Side-chain preferences of a minibinder against a Lachnospiraceae phage related protein

The surface covered by the binder lay across several β-strands and adjoining loops of a phage related protein from Lachnospiraceae, whose sequence here may represent a single domain. All structures and binding outcomes were predictions from a computer model of the interface, and none was measured.

Target sequence: MDSLQNVLESAGLPAQRGVYTGKKKPAAYYTFLRIMKNAAVNADDKRQGSREMYRVTLFSKADFEEQLEKTLEILEAAGYYINSVDTEEFETETGYWYVPITIEILKE

Starting minibinder, 83 residues: DARIVAYETKYEEAALIVAEDGNVYFVFRPIGSDKAYMSQASPEDLKALLAQFRWPKKLAREVVAALEEFGIEYPEDLRRYVQ

Modelled complex:
Amino acid sequence: MDSLQNVLESAGLPAQRGVYTGKKKPAAYYTFLRIMKNAAVNADDKRQGSREMYRVTLFSKADFEEQLEKTLEILEAAGYYINSVDTEEFETETGYWYVPITIEILKE
Amino acid sequence: DARIVAYETKYEEAALIVAEDGNVYFVFRPIGSDKAYMSQASPEDLKALLAQFRWPKKLAREVVAALEEFGIEYPEDLRRYVQ
């Protein structure tokens, strides 16, 4: 199974866990953070697998809609469920659109 | 004893719980869900978590103040982030 970083990078943009630390930020990129793993109660139905939830953020200086659609397609193709795509915000101080996405995957 | 810093948006309710024993917990409930999720948060990941959930800097400073109140070590980049 491909890592989330590899899945996101297959969309054609760099991806980094946590915050982007490169000296120069690209015109568009992802960050991601796992926000839950196996946090579900130990119910009988769940003992055979694990559930992971991630926050993925698309940052883009340009219009983001085409890249967002590609992002969602690639994530779904890799087995992630899209829990939400939150309202985008434009950060006037940095010049980036900020598009937060919450996703989940069940692993066997 | 603990300090709770909560942040609610149109999309979720979230909180960071800073405990006197040195543990930090992140609680998150998506709007429309009857379930909340809780995980232990590492101080090394707090900057990323605060940024990913777009916490206002004022609330992020409260988290750092709670860490300092209980003597919990945290990375310098978090301190710079909340200034």
């Amino acid at each position: 199974m491909d890592s989330l970083q590899n899945v996101l990078e297959s969309a054609g943009l760099p991806a980094q866990r946590g915050v982007y630390t490169g000296k120069k930020k690209p015109a568009a990129y992802y960050t991601f953070l796992r926000i839950m793993k196996n946090a579900a109660v130990n119910a009988d139905d769940k003992r055979q697998g694990s559930r992971e939830m991630y926050r993925v953020t698309l940052f883009s200086k340009a219009d983001f809609e085409e890249q967002l659609e590609k992002t969602l397609e690639i994530l779904e193709a890799a087995g992630y469920y899209i829990n939400s795509v939150d309202t985008e915000e434009f950060e006037t101080e940095t010049g980036y659109w900020y598009v937060p996405i919450t996703i989940e995957i069940l692993k066997e | 004893d603990a300090r709770i810093v909560a942040y609610e948006t149109k999309y979720e309710e979230a909180a960071l719980i800073v405990a006197e024993d040195g543990n930090v917990y992140f609680v998150f409930r998506p709007i429309g869900s009857d379930k909340a999720y809780m995980s232990q948060a590492s101080p090394e990941d707090l900057k990323a978590l605060l940024a990913q959930f777009r916490w206002p800097k004022k609330l992020a400073r409260e988290v750092v103040a709670a860490l300092e109140e209980f003597g919990i070590e945290y990375p310098e980049d978090l301190r710079r982030y909340v200034q």

Each variant was built on the running best, initially the starting design, which the model could not place reliably on the target.

Leu49His+Phe53Arg replaced two hydrophobic residues of binder helix 1, whose contacts could not be assigned. This variant was predicted to be a weaker binder than the running best. Its placement was also uncertain, leaving no contacts to explain the decline.

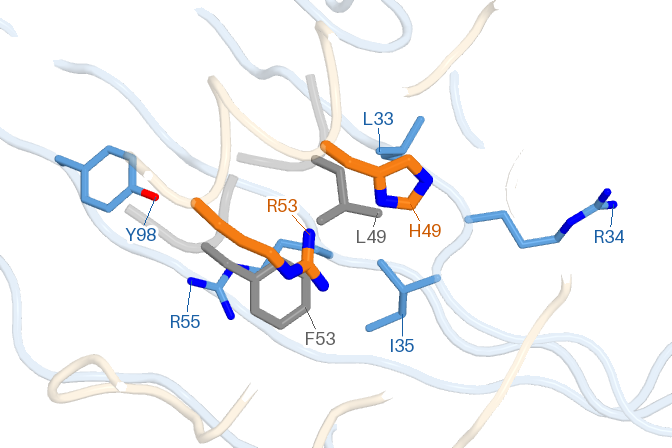
Leu49His+Phe53Arg, with old side chains in gray, new ones in orange, and target Leu33, Arg34, Ile35, Arg55 and Tyr98 in blue. Here and below, any dashes link polar atoms that lie close in one sampled model; the discussion ignores those that don't recur across predictions.

Glu12Thr+Phe28Leu shortened side chains on binder strands 2 and 3, again without known partners. For this variant, the modelled interface bound worse. No reliable pose emerged, and the effects of the edits could not be separated.

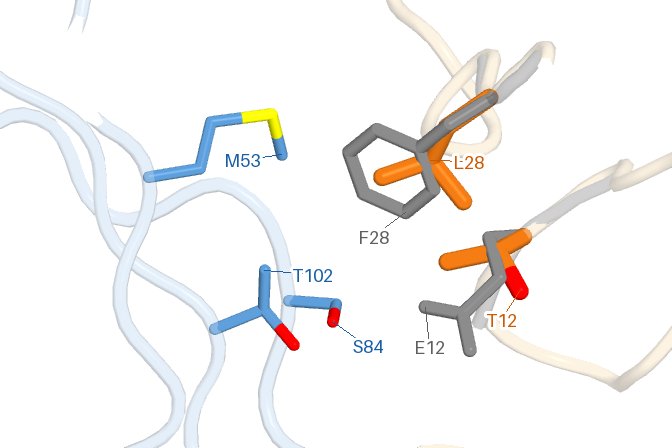
Glu12Thr+Phe28Leu in superposition, with target Met53, Ser84 and Thr102.

Val27Gly+Ser39Gly removed side chains of undetermined role from binder strands 3 and 4. The variant behaved in the model as an improved binder and became the running best. The binder now took a defined position, with Gly39 grazing target Met36 and Asn38 and Gly27 making no lasting contact. Removing bulk may have let the strands settle against the target, although neither edit was tested alone.

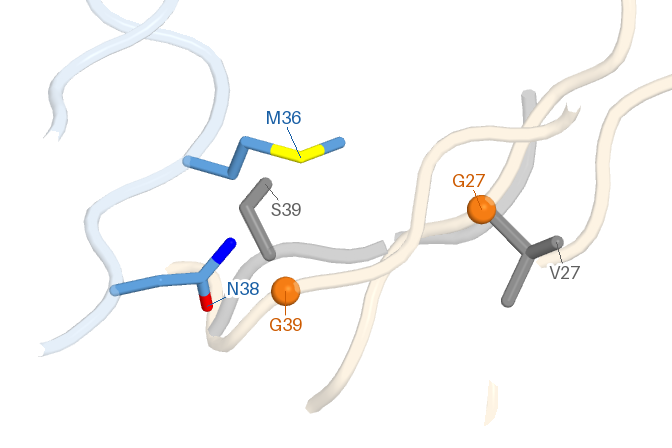
Val27Gly+Ser39Gly in superposition, with target Met36 and Asn38.

Phe28Gln+Phe53Tyr altered two binder rings: Phe28 lay against target Ile35, Met36, Met53 and Thr102, and Phe53 against target Ile35 and Arg55. The variant was predicted to be a far weaker binder than the running best. It could no longer be placed reliably, plausibly because polar groups had entered a largely hydrophobic contact.

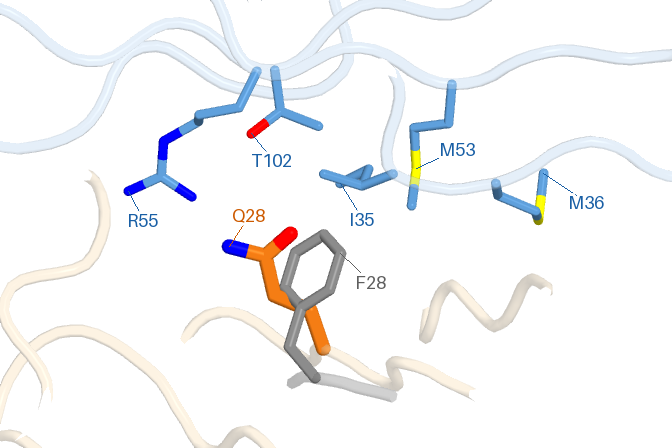
Phe28Gln, with target Ile35, Met36, Met53, Arg55 and Thr102.

Arg54His changed a binder loop residue that formed a salt bridge with target Glu91 and both hydrogen-bonded to and rested on target Tyr98. The computed interface bound about as well as before, and the edit was not kept. Histidine only brushed Tyr98, and binder Gln52 lost hydrogen bonds to target Thr57 and Tyr98. These polar contacts apparently contributed little net benefit, perhaps because water competed for them.

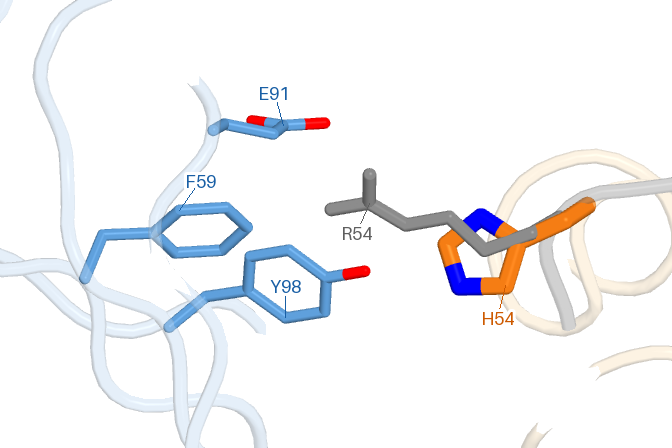
Arg54His, with target Phe59, Glu91 and Tyr98.

Lys10Gln+Glu12Gln neutralized two binder charges. Lys10, in a loop, paired with target Glu89, while Glu12 paired with target Arg55 near the like charge of target Asp86. The variant behaved in the model as a compromised binder. Gln10 had no steady partner, Gln12 hydrogen-bonded to Arg55, and binder Tyr11 lost its packing against target Asp86, Tyr98 and Pro100. The lost interactions probably outweighed any relief of repulsion.

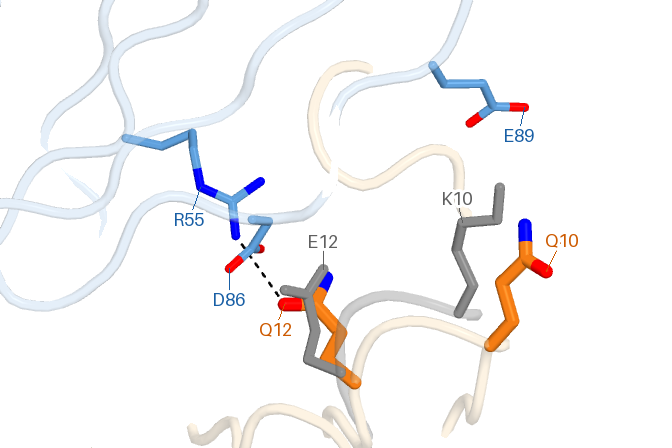
Lys10Gln+Glu12Gln, with target Arg55, Asp86 and Glu89.

Phe28Gln alone replaced the binder ring resting on target Ile35, Met36, Met53 and Thr102. This variant was predicted to be a much weaker binder than the running best. The defined pose disappeared, showing that this edit sufficed without Phe53Tyr. An amide presumably could not substitute for a broad nonpolar face on that patch.

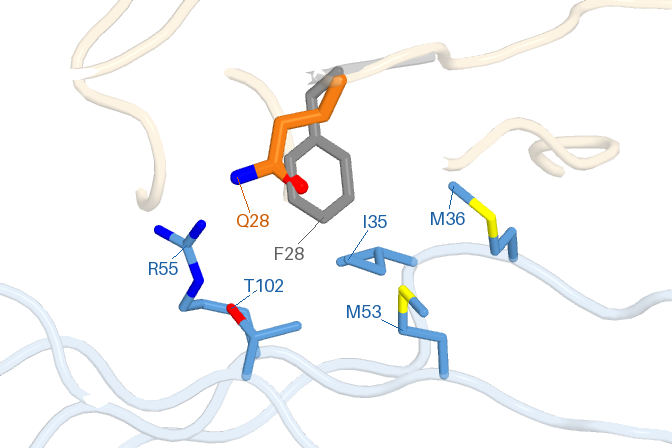
Phe28Gln in superposition, with target Ile35, Met36, Met53 and Thr102.

Gln40Glu+Arg80Lys changed a strand 4 residue that skimmed target residues Ile35 to Asn38 and a helix 3 residue with no stable target contact. For this variant, the predicted interface bound better, and both edits were carried forward. Glu40 formed a backbone-to-backbone hydrogen bond with target Lys37, while Lys80 stayed unengaged and binder Phe28 lost contact with target Thr102. Closer strand pairing, perhaps helped by an acid near the lysine, was a plausible cause, but the edits were not separated.

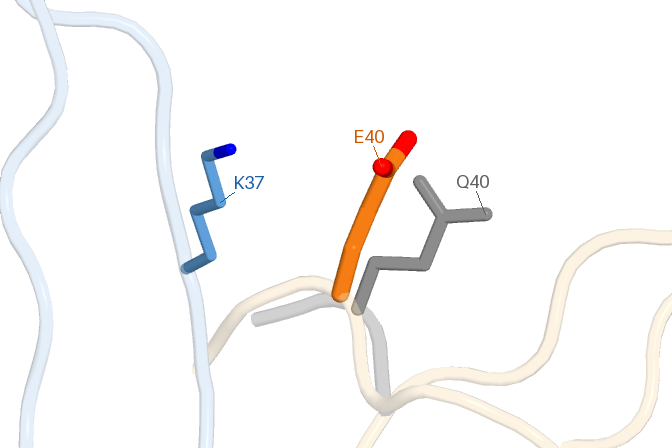
Gln40Glu, with target Lys37.

Phe28Lys+Phe53Trp returned to the binder rings, the first then touching target Ile35, Met36 and Met53, the second target Ile35 and Arg55. The variant behaved in the model as a severely compromised binder. It had no dependable pose. Burying a charge at position 28 was probably costly, although a larger ring at 53 may also have interfered.

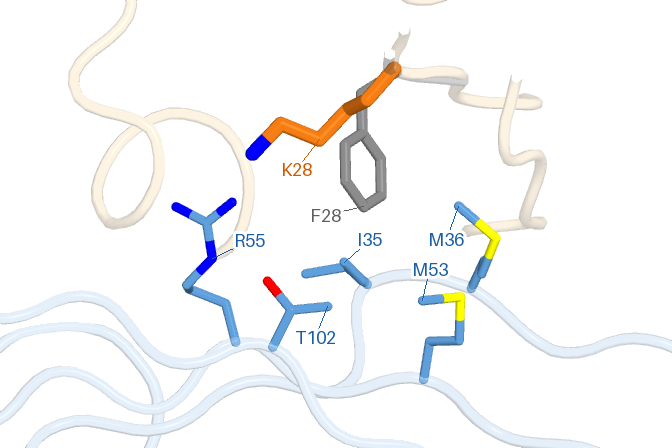
Phe28Lys in superposition, with target Ile35, Met36, Met53 and Thr102.

Glu40Asp+Gln52Arg shortened the acid paired with target Lys37 and replaced a helix 1 glutamine that lay on target Leu33 and hydrogen-bonded to target Gly18, Thr31 and Tyr98. Predicted binding was essentially no different from the running best, which was retained. Asp40 kept the backbone bond and added a hydrogen bond to target Asn38, whereas Arg52 made only glancing contacts. Gains and losses may have cancelled.

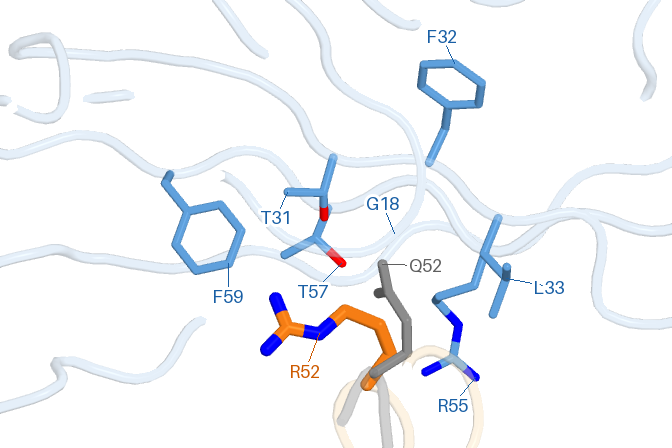
Gln52Arg, with target Gly18, Thr31, Leu33, Arg55, Thr57 and Phe59.

Ser42Asp placed an acid at a binder loop position that had no persistent target contact. The modelled interface bound far better, and the variant became the running best. Asp42 had no steady partner either, so direct contacts did not explain the gain. Elsewhere, binder Phe28 regained target Thr102, the backbone of binder Asp34 bonded to target Asn42, and binder Lys35 met target Val41, while binder Met38 lost a backbone bond to target Asn38. Longer-range attraction to target Arg17, Arg34 and Lys37, or stabilization of the start of helix 1, could have contributed.

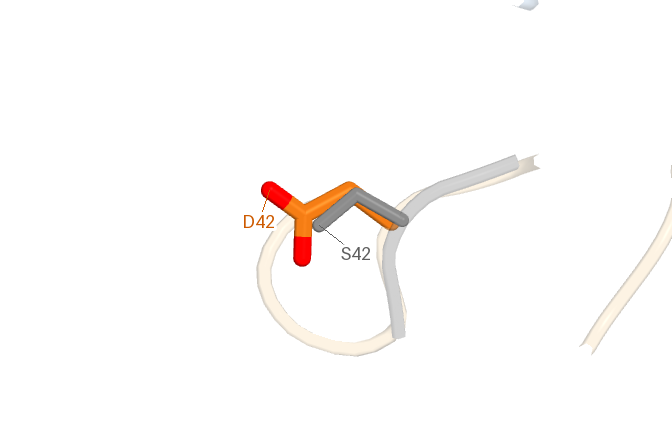
Ser42Asp, with no target residue near enough to be drawn.

Phe26Arg replaced a strand 3 ring lying against target Ile35 and Met36. This variant was predicted to be a far weaker binder than the running best. Arginine kept Met36 but lost Ile35, suggesting that this patch needed nonpolar cover. New salt bridges from binder Asp42 to target Arg17 and Arg34 did not compensate.

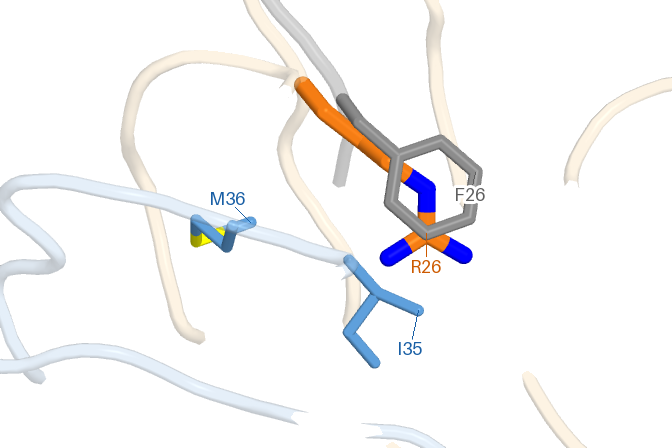
Phe26Arg, with target Ile35 and Met36.

Ala36Met+Ala41Ile enlarged two binder loop residues, the first bonded through its backbone to target Asn42, the second just reaching target Ile35. For this variant, the computed interface bound worse. The methionine preserved the backbone bonds and the isoleucine only grazed target Arg34 and Ile35. Binder Glu40 lost packing against target Asn38, although binder Asp42 gained salt bridges. Added bulk may have shifted the fit, but the contacts gave no clear cause.

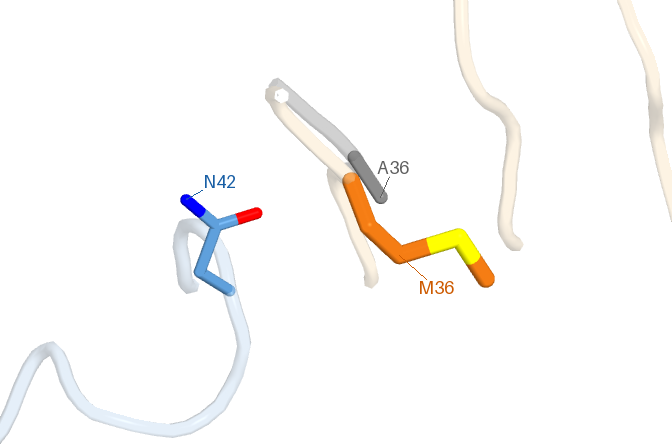
Ala36Met, with target Asn42.

Phe28Trp enlarged the binder ring seated on target Ile35, Met36, Met53 and Thr102. The variant behaved in the model as an improved binder and was carried forward. Tryptophan kept Met53 and Thr102 and exchanged Ile35 and Met36 for target Asn83 and Ser84. The indole probably extended coverage across the sheet while binder Phe26 continued to cover Ile35 and Met36.

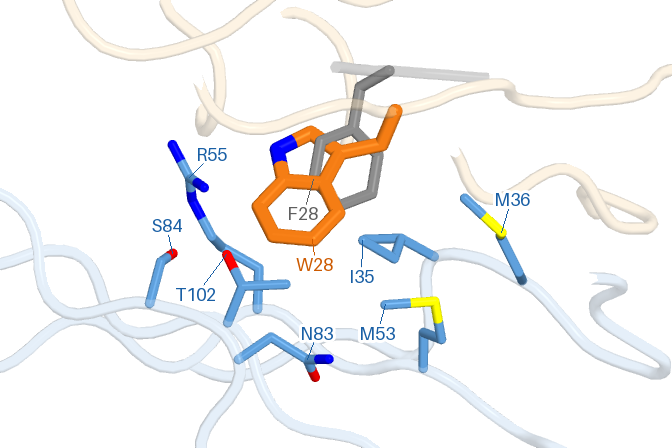
Phe28Trp, with target Ile35, Met36, Met53, Asn83, Ser84 and Thr102.

Tyr11Asn+Ala36Val changed a loop tyrosine that lay against target Asp86 and Thr87 and hydrogen-bonded to target Glu89, together with the alanine bonded to target Asn42. The variant was predicted to differ little from the running best in binding and was set aside. Asn11 retained only Asp86, and Val36 kept the backbone bonds. The tyrosine thus seemed dispensable, unless the valine offset its loss.

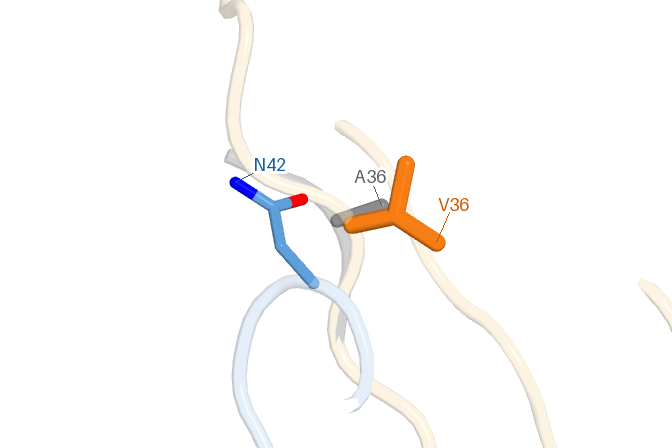
Ala36Val, with target Asn42.

Phe26Tyr+Gln52Glu added a hydroxyl to the ring on target Ile35 and Met36, and a charge to the residue bonded to the backbone of target Gly18. The predicted interface bound worse. Tyr26 kept its packing, while Glu52 left Gly18 to hydrogen-bond with target Thr31 and Thr57 and lie against target Arg55. Partly burying either the hydroxyl or the carboxylate may have cost more than the new bonds returned.

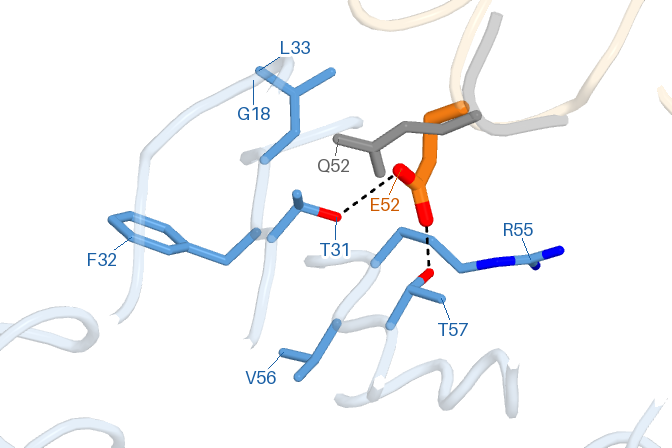
Gln52Glu, with target Gly18, Thr31, Leu33, Arg55 and Thr57.

Gln52Asn shortened the helix 1 amide that reached the backbone of target Gly18. The variant behaved in the model as roughly equivalent to the running best, and glutamine stayed. Asparagine made the same hydrogen bond, which probably explained the tolerance.

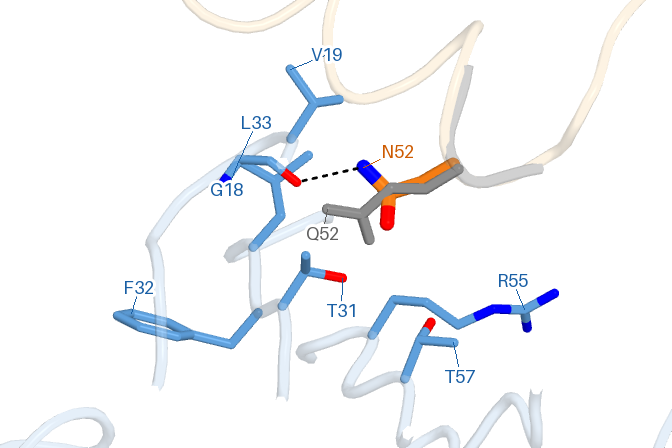
Gln52Asn, with target Gly18, Val19, Thr31, Leu33 and Thr57.

Glu12Pro+Phe53Met replaced the binder acid paired with target Arg55 and the ring resting on that arginine and on target Ile35. This variant was predicted to be a far weaker binder than the running best. Neither new residue held a target contact, and binder Ala48, Gln52 and Arg54 lost their links to target Leu33, Gly18 and Glu91, respectively. Proline may have distorted strand 2, or losing the ring may have loosened helix 1.

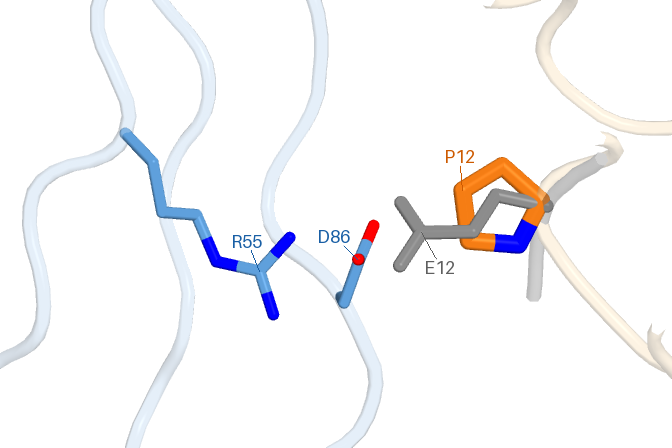
Glu12Pro, with target Arg55 and Asp86.

The best design overall carried Val27Gly+Phe28Trp+Ser39Gly+Gln40Glu+Ser42Asp+Arg80Lys. It had a confidently modelled interface and was predicted to bind far better than the starting design.

Final sequence: DARIVAYETKYEEAALIVAEDGNVYFGWRPIGSDKAYMGEADPEDLKALLAQFRWPKKLAREVVAALEEFGIEYPEDLRKYVQ

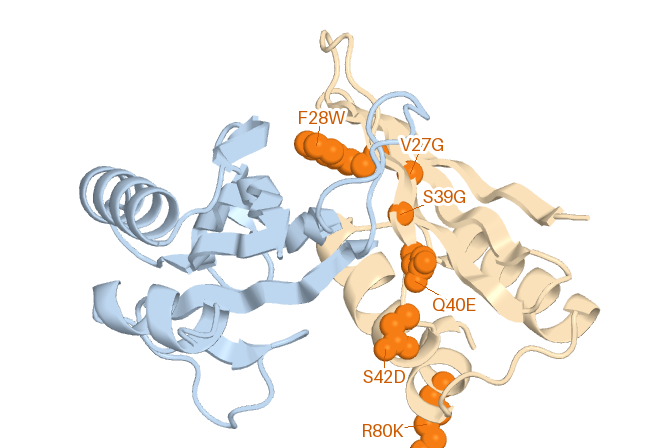
The final complex, with the target in pale blue, the binder in pale orange, and side chains differing from the start as orange spheres.

Taken together, the predictions favored aromatic cover for the hydrophobic patch around target Ile35, Met36 and Met53. The evidence was clearest at binder position 28, where tryptophan surpassed phenylalanine, and at position 26, where phenylalanine far surpassed arginine. Binder Tyr37, Leu49 and Phe53 completed this cover, although Tyr37 was never edited and the other two changed only in combinations. Alongside it, binder Ala36, Met38 and Glu40 paired backbone to backbone with target Asn42, Ala40 and Lys37, in a pose that had glycines at binder positions 27 and 39.

Around this core, the predictions favored aspartate at binder position 42 and, less certainly, an acid at 40 and a glutamate at 12 facing target Arg55. Binder positions 11, 52 and 54 tolerated some substitutions. The changes to avoid were chiefly polar or charged replacements of the core rings and, on the weaker evidence of paired edits, proline in strand 2, joint removal of the charges at 10 and 12, and added bulk at 36 and 41 together.